# Antibody Fv design against an Xcc1710-like domain

The target is an Xcc1710-like domain-containing protein from Alphaproteobacteria.

Target sequence: MDITPHIRESQVVVDGYGDGGFRINGERREGGLIVLETEALSIPAVSMDDLTPAVLQPLVDRADVLDVVIFGTGARMAFLSPEVMELLDRHRIGFDPMDTGAACRSFNVLVTEDRRAAAVLLPV

Starting Fv, numbered sequentially along each chain: VH: QVQLVQSGAEVKKPGASVKVSCKASGYTLTLDAIHWVRQAPGQRLEWMGWIDLNAGMTKYSQKFQGRVTITRDTSASTAYMELSSLRSEDTAVYYCAGEGNGDGSIFILGYWGQGTLVTVSS VL: DIQMTQSPSTLSASVGDRVTITCRASQSIRNLLAWYQQKPGKAPKLLIYDASTLQSGVPSRFSGSGSGTEFTLTISSLQPDDFATYYCQQARRLPTTFGQGTKVEIK

Backbone model:
């Protein structure tokens, strides 16, 4: 008998990445995304220069239910801008930047371990 | 075109450690993650853990927690798996496997090393 | 962990036969299932991922279907090169887990 908790049907899983987008729960999505436990939101960002406080409003709206936000910064890890870091700190949102592939894998692991995580994913 | 070449077979005594290497080569190689999977004689494949080659992040199967360490040397395009406190039931072929199939598919094992037999006997 | 169960454990078939292997997951894995072929003394080889997507370089006689908890690998016309053991793998949740295998023997 399998005693592993059943995965919720609405739970987001990143199945793949590349060619300017992602595969989310079997569906192709182009461009950048914010992925949450049960939804994936398209954002108008494809590079670190596009990540502004306004683009990140969905995270601020959910600050009370997020422990950490993983940032997939593209092909290589890049540091967040001071402006973005100040926004996240003001709302007490932890963050961890890494390359986009690592971010996708980290998000999938954290969510299946019932961690309160989101990811901001820039395409590669 | 991706090739994963593993170190040779090893014979170990109970209580020892083994470290298996997995060198990636091939034209236009862009592997992002390496998984380690073992197969005991007559048994199914068993996942041990993975490493993200860019960030160095690892995740291990609970079964091997505390005994397995996966590392990488990016300058040598090589991943390593070390298993300590060996027991006779650790006798198996150990495979490294590259994640993906050319389109970034996560947890899909598209590239496999030739396997390394580790025999644990007294 | 998600349990993967294959059937049959062994089958014998003649060249040209249609062969069907099934794989059942202990909970829904949507379409996140892969099939591998393994010949004696060799590493596994990816055949199919996402339940039905054929890996590049794999002959078109191989196909996969299914979603949720029940999946099928089909070989439409068995060839001598297809003698091997076949494994399914769920890629939905870590630890990723494999079925116990189906050995296909050529009569």
């Amino acid at each position: 008998m399998d005693i592993t908790p059943h995965i919720r049907e609405s739970q987001v899983v990143v199945d793949g990445y590349g060619d300017g987008g992602f595969r989310i729960n079997g569906e192709r999505r182009e461009g950048g995304l914010i992925v949450l436990e049960t939804e994936a939101l398209s954002i108008p960002a494809v590079s670190m220069d596009d990540l502004t406080p306004a683009v990140l409003q969905p995270l601020v709206d959910r600050a009370d239910v997020l422990d950490v936000v993983i940032f997939g910064t593209g092909a290589r890890m890049a540091f967040l801008s001071p402006e973005v870091m100040e926004l996240l700190d003001r709302h007490r949102i932890g963050f961890d930047p890494m390359d986009t592939g690592a971010a996708c894998r980290s998000f999938n692991v954290l969510v299946t371990e019932d961690r309160r995580a989101a990811a901001v994913l820039l395409p590669v | 075109q991706v090739q994963l070449v593993q170190s040779g077979a090893e014979v170990k005594k109970p209580g020892a450690s083994v470290k298996v290497s997995c060198k990636a080569s091939g034209y236009t190689l862009t592997l992002d993650a390496i998984h380690w999977v073992r197969q005991a004689p007559g048994q199914r494949l068993e996942w041990m853990g993975w490493i993200d080659l860019n960030a160095g992040m690892t995740k291990y199967s609970q079964k091997f927690q505390g005994r397995v360490t996966i590392t990488r040397d990016t300058s040598a395009s090589t991943a390593y798996m070390e298993l300590s406190s060996l027991r006779s039931e650790d006798t198996a072929v150990y495979y490294c496997a590259g994640e993906g199939n050319g389109d970034g598919s996560i947890f899909i094992l598209g590239y496999w090393g030739q396997g390394t037999l580790v025999t644990v006997s007294s | 962990d998600i349990q993967m169960t294959q059937s049959p454990s062994t089958l014998s078939a003649s060249v040209g036969d249609r062969v069907t292997i099934t794989c059942r997951a202990s909970q829904s894995i949507r379409n996140l299932l892969a099939w591998y072929q393994q010949k004696p003394g060799k590493a596994p080889k990816l055949l199919i991922y996402d339940a039905s997507t054929l890996q590049s370089g794999v002959p078109s006689r191989f196909s996969g279907s299914g979603s949720g908890t029940e999946f099928t690998l089909t070989i439409s016309s068995l060839q001598p090169d297809d003698f091997a053991t076949y494994y399914c793998q769920q890629a939905r949740r870590l630890p990723t887990t494999f079925g116990q295998g189906t050995k296909v023997e050529i009569k």

All structures and effects described here came from computation, and none from experiment.

## The heavy-chain CDRs

For the heavy-chain N101S mutant, expected binding was on par with the baseline, the starting design, and the swap was set aside. Neither asparagine nor serine at this CDR-H3 position held a lasting contact with the target, which probably explains the indifference. Elsewhere, light-chain R30 gained a salt bridge to target E9.

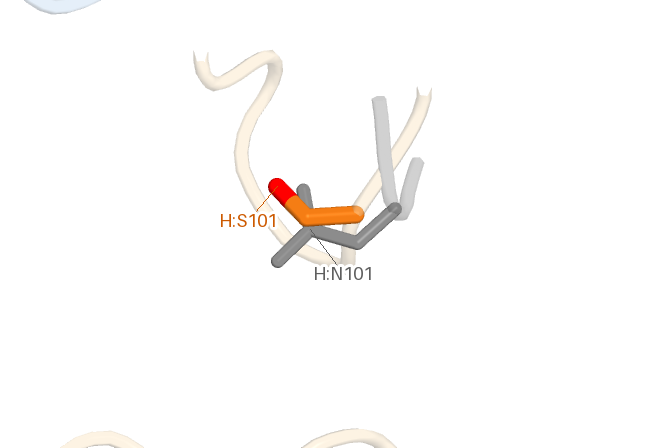
Heavy-chain N101S, with the old side chain gray and the new one orange; target residues, blue in these close-ups, are too distant to appear here. Only one of the repeated predictions is pictured each time, with dashes for its possible hydrogen bonds; the text counts only contacts that most of the models share.

Under heavy-chain M57S, in CDR-H2, the predicted interaction was essentially unaffected, and methionine stayed. It had rested against target M98, whereas the short serine made no persistent contact. Light-chain R30 also lost its hydrogen bond to the backbone of target Q11. Neither contact seemed essential.

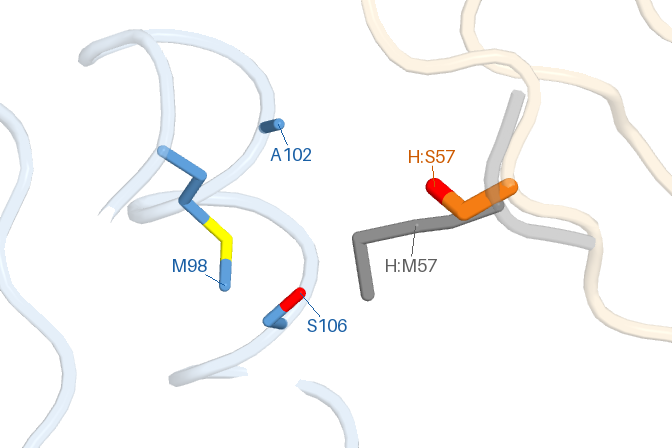
Heavy-chain M57S beside target M98, A102 and S106.

Heavy-chain A33S, in CDR-H1, gave a better predicted binder and became the baseline. Alanine had lain against R105 in the target's helix, and serine only grazed it, but heavy-chain F107 now leaned on that arginine. Heavy-chain D32 came close to target D99, another acid, while light-chain R30 traded its hydrogen bonds to the target's E9 and Q11 backbone for a salt bridge to D15. The benefit may have come from this resettling, since serine itself added no bond.

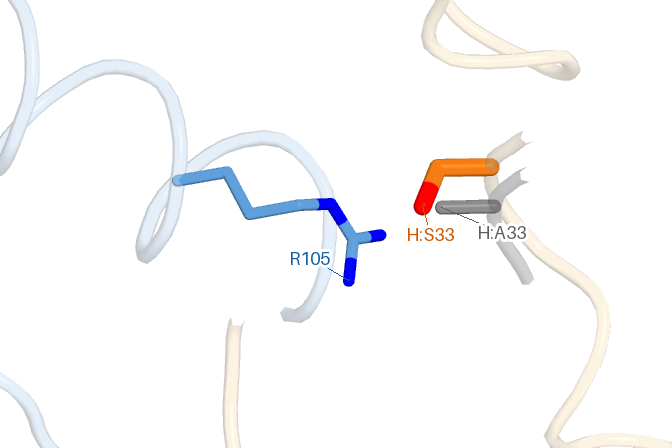
Heavy-chain A33S beside target R105.

Heavy-chain N54S, in CDR-H2, was computed to be roughly equivalent to the baseline and was not kept. Serine hydrogen-bonded to target D99, which asparagine had only brushed, and heavy-chain W50 gained contact with target V109. Either small polar residue appeared to suit this spot.

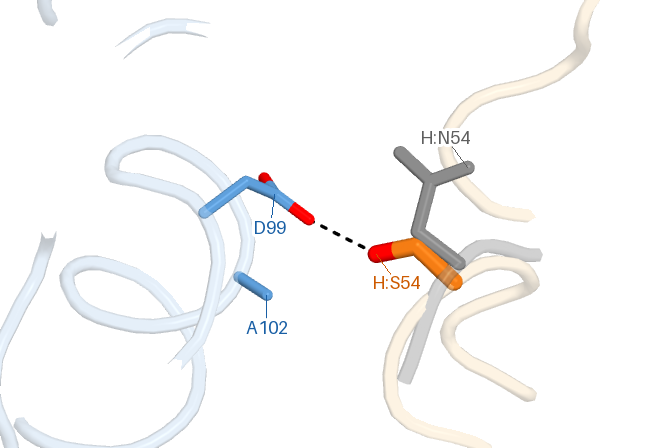
Heavy-chain N54S near target D99 and A102.

## The light-chain arginines

With light-chain R30T, we expected weaker binding than the baseline's, so arginine was retained. From CDR-L1 it had formed a salt bridge with target D15, lain along N25 and hydrogen-bonded to that residue's backbone. Threonine kept none of this, presumably because it lacks both the reach and the charge.

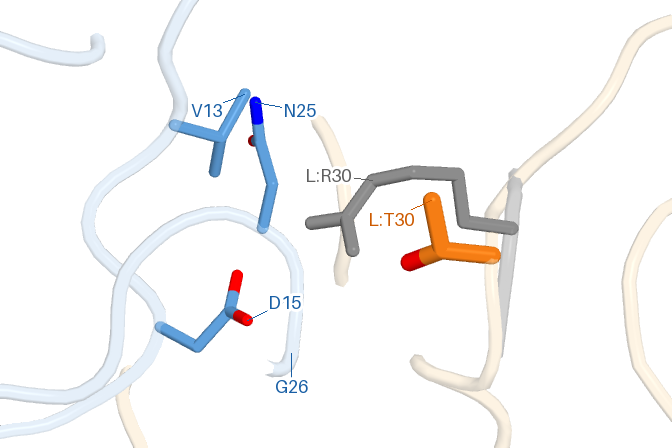
Light-chain R30T with target V13, D15, N25 and G26.

Light-chain R93Q, in CDR-L3, favoured the modelled interaction and joined A33S in the baseline. Arginine had hydrogen-bonded to the backbone of target P5 and T112 and pressed against I7 and T112. Glutamine merely skimmed T4, I7 and T112. The contacts did not explain the gain, though this arginine, unlike R30, had no salt bridge to offset the cost of partly burying a charge.

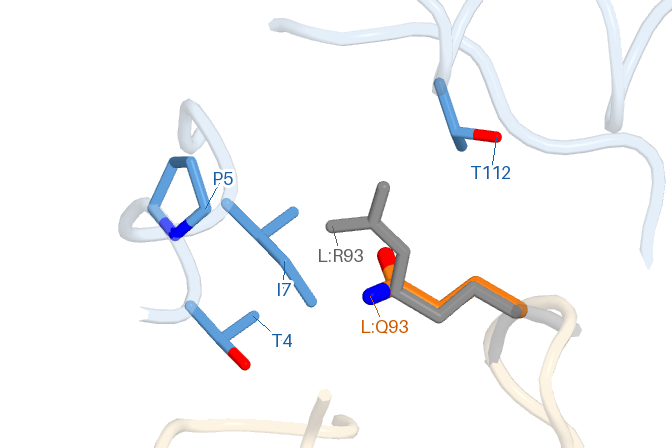
Light-chain R93Q among target T4, P5, I7 and T112.

## Around target R105 and D99

Heavy-chain S33M and F107I with light-chain L94A made a far worse predicted binder, and the baseline stood. M33 reached target R105, but I107 lost the phenylalanine's contact with it, and A94 lost the leucine's contact with target V109. Heavy-chain D52 and A55 also slipped off target A102 and M98, respectively. Thinner nonpolar cover over this region was a plausible cause, although no single swap could be blamed.

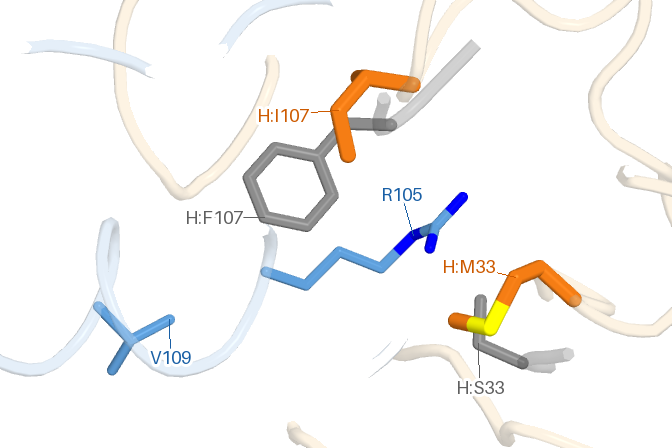
Heavy-chain F107I and S33M with target R105 and V109.

Heavy-chain D52S, in CDR-H2, came out far below the baseline in predicted binding and was dropped. The mutant could not be placed reliably on the target, so its contacts were unknown. Aspartate had sat against target A102, near the similarly charged D99, yet removing that apparent repulsion did not help. It had salt-bridged target R105 in the starting design, suggesting that negative charge near this arginine mattered more.

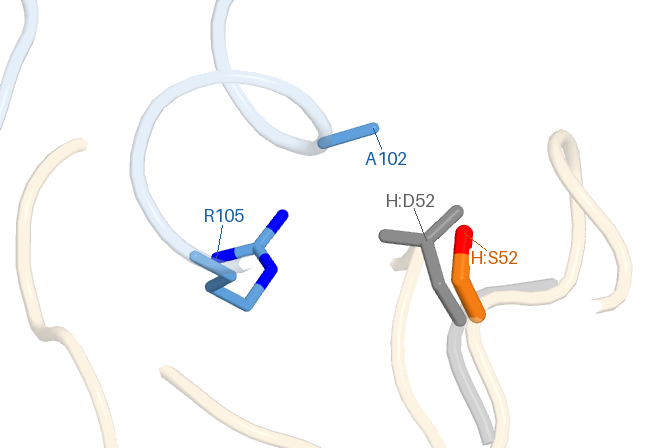
Heavy-chain D52S, overlaid on the earlier design's pose, with target A102 and R105.

For heavy-chain N54Y and A55L plus light-chain R30T, expected binding was much weaker than the baseline's, and none was kept. N54, which hydrogen-bonded to target D99 in this baseline, gave way to a tyrosine lying against target M77. L55 preserved alanine's contact with target M98, while T30 gave up the salt bridge to D15. Heavy-chain W50 and D52 lost touch with target R105 and A102, respectively. R30T had already hurt alone, and the extra bulk may have displaced CDR-H2 as well.

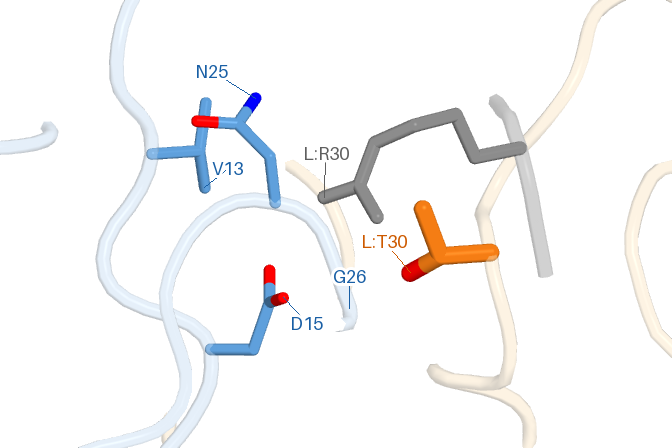
Light-chain R30T with target V13, D15, N25 and G26.

Under heavy-chain S33N, N54Y and D103E, the predicted interaction was disfavoured, leaving the baseline unchanged. N33 made fuller contact with target R105, but Y54 lost the hydrogen bond to D99, and E103 in CDR-H3 lost aspartate's light touch on target Y17 and R23. Heavy-chain D32 and G104 both lost their hydrogen bonds to Y17. That loosening may have been the cost, though it could not be traced to one swap.

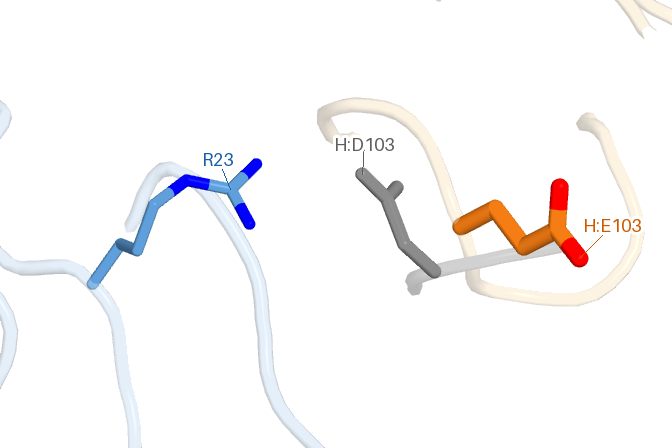
Heavy-chain D103E near target R23.

Heavy-chain N54K and I106F with the light-chain reversion Q93R made a far poorer predicted binder and were discarded. No dependable bound arrangement emerged. In the baseline, N54 had bonded to target D99, and CDR-H3's I106 had nestled among target V14, D15, G16, Y17, C104 and R105, its backbone hydrogen-bonded to that of D15. A phenyl ring may not have fitted there, but the mutant also replaced N54 and undid a helpful swap.

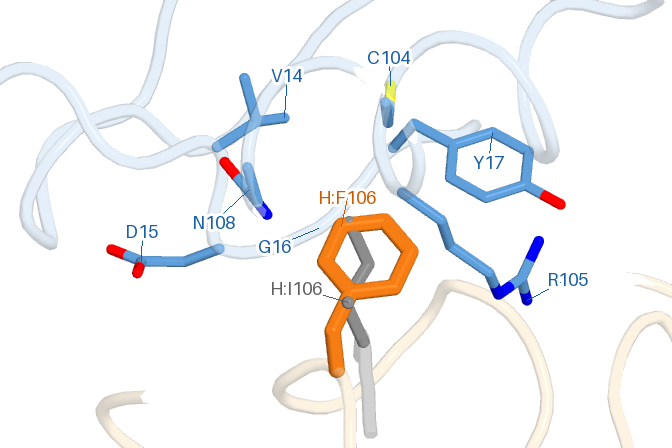
Heavy-chain I106F among target V14, D15, G16, Y17, C104, R105 and N108.

Heavy-chain D32S and S33R with light-chain R30A were computed to bind far less well than the baseline and were rejected. D32 had hydrogen-bonded to target Y17 and salt-bridged R105, while R30 had paired with D15. The Fv now docked differently, with S32 bonded to target R23, R33 near the equally positive target R28, and A30 grazing target A75. Removing charged anchors while placing an arginine where target R105 had been probably made the original pose unattractive.

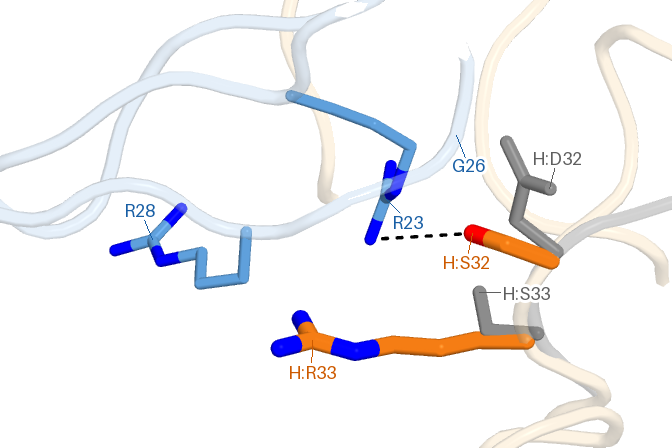
Heavy-chain D32S and S33R with target R23, G26 and R28, the old binder overlaid on the new pose.

## CDR-H3 and the neighbouring loops

For heavy-chain E99N, we expected weaker binding than the baseline's, and glutamate stayed. This CDR-H3 residue had lain against target R105 and formed a salt bridge with it, while the shorter, neutral asparagine held no contact. The backbone bond from heavy-chain G104 to target Y17 disappeared too. New contacts from heavy-chain D32 to R105 and F107 to target N108 apparently could not replace these.

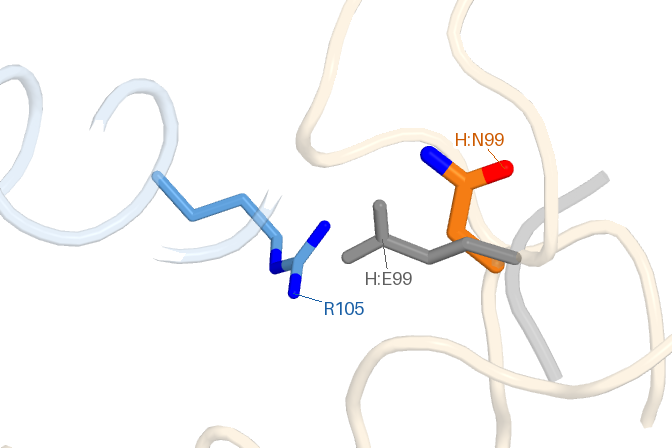
Heavy-chain E99N beside target R105.

Heavy-chain F107I with light-chain D50M and R92Y disfavoured the modelled interaction and was not carried forward. I107 again failed to engage target R105. In CDR-L2, M50 touched target R23 but could not reproduce aspartate's salt bridge. In CDR-L3, Y92 kept contact with target V13 but lost arginine's contact with I7 and its hydrogen bond to Q11. Every swap surrendered something, so their shares of the loss stayed unresolved.

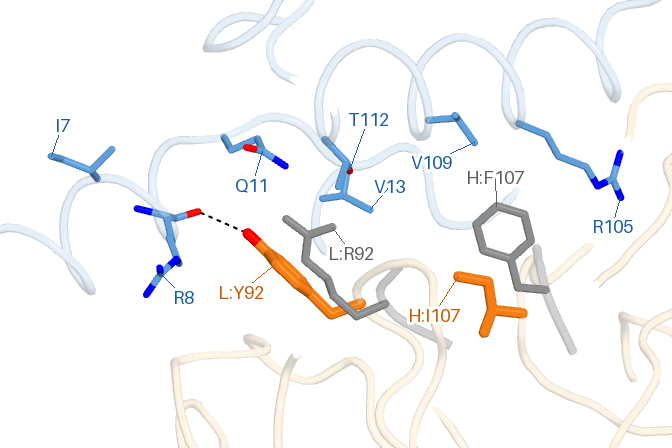
Light-chain R92Y and heavy-chain F107I with target I7, Q11, V13, R105 and V109.

Heavy-chain G104V gave a worse predicted binder than the baseline, so glycine remained. Its backbone had hydrogen-bonded to the backbone of Y17 in a target strand, whereas valine only brushed target R23. Heavy-chain D103 moved near the acidic target D19, and light-chain R30 and L94 lost their hold on D15 and V109, respectively. Glycine can adopt backbone angles that a branched residue cannot, and the loop probably needed that freedom.

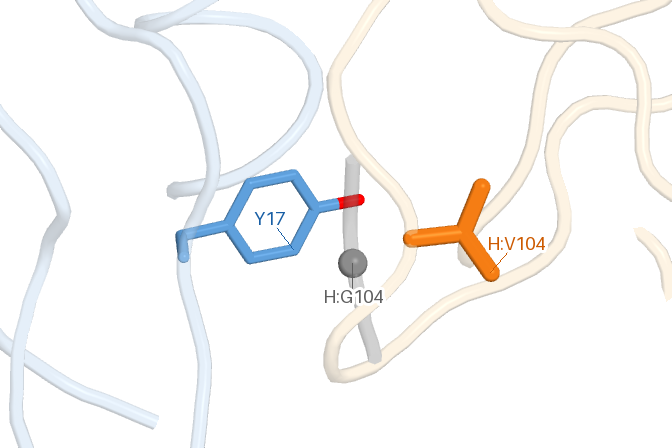
Heavy-chain G104V beside target Y17.

Heavy-chain D52E and N101S with light-chain D50S were computed to bind better than the baseline, and all were adopted. E52, like aspartate, lay against target A102 and near D99, preserving the charge that D52S had removed. S101 still held no contact, and light-chain S50 reduced a salt bridge with target R23 to a glancing touch. These contacts did not account for the gain. N101S had been neutral earlier, but the other swaps were never tried alone.

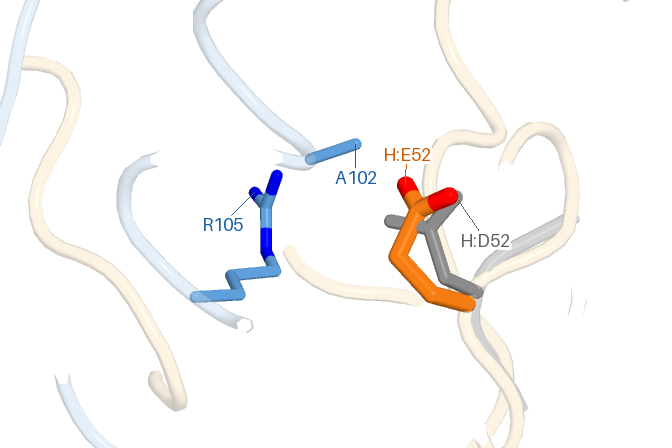
Heavy-chain D52E with target A102 and R105.

## The whole interface

That last mutant was the best overall, carrying heavy-chain A33S, D52E and N101S and light-chain D50S and R93Q. Its predicted binding was far better than the starting design's, and its interface was modelled with confidence.

Final sequence: VH: QVQLVQSGAEVKKPGASVKVSCKASGYTLTLDSIHWVRQAPGQRLEWMGWIELNAGMTKYSQKFQGRVTITRDTSASTAYMELSSLRSEDTAVYYCAGEGSGDGSIFILGYWGQGTLVTVSS VL: DIQMTQSPSTLSASVGDRVTITCRASQSIRNLLAWYQQKPGKAPKLLIYSASTLQSGVPSRFSGSGSGTEFTLTISSLQPDDFATYYCQQARQLPTTFGQGTKVEIK

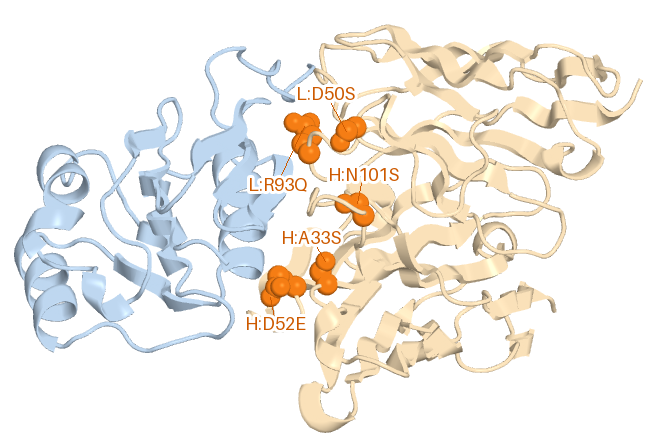
The final complex, with the target pale blue, the binder pale orange and side chains that differ from the start as orange spheres.

The predictions favoured surrounding target R105 with acids and aromatic rings: heavy-chain D32 and E99 for salt bridges, and W50 and F107 for packing. Of these, only E99 was tested alone. They also favoured an acid at heavy-chain 52 despite nearby target D99, a small serine at 33, and asparagine or serine at 54.

Along the target strand at D15 to Y17, the preferred arrangement was backbone pairing through heavy-chain G104 and I106, with glycine's flexibility and a snug aliphatic side chain. Light-chain 30 was best left a long, positive arginine reaching target D15. Light-chain R92 and L94 covered target I7, V13 and V109, and were replaced only in losing combinations.

Neutral glutamine was preferred to arginine at light-chain 93, heavy-chain 57 and 101 tolerated serine, and the salt bridge from light-chain 50 appeared dispensable. The models argued against neutralising heavy-chain 52 or 99, shortening light-chain R30, or putting a branched residue at heavy-chain 104. Less certainly, since the evidence came from combined swaps, they discouraged bulk at heavy-chain 33, 54 and 106.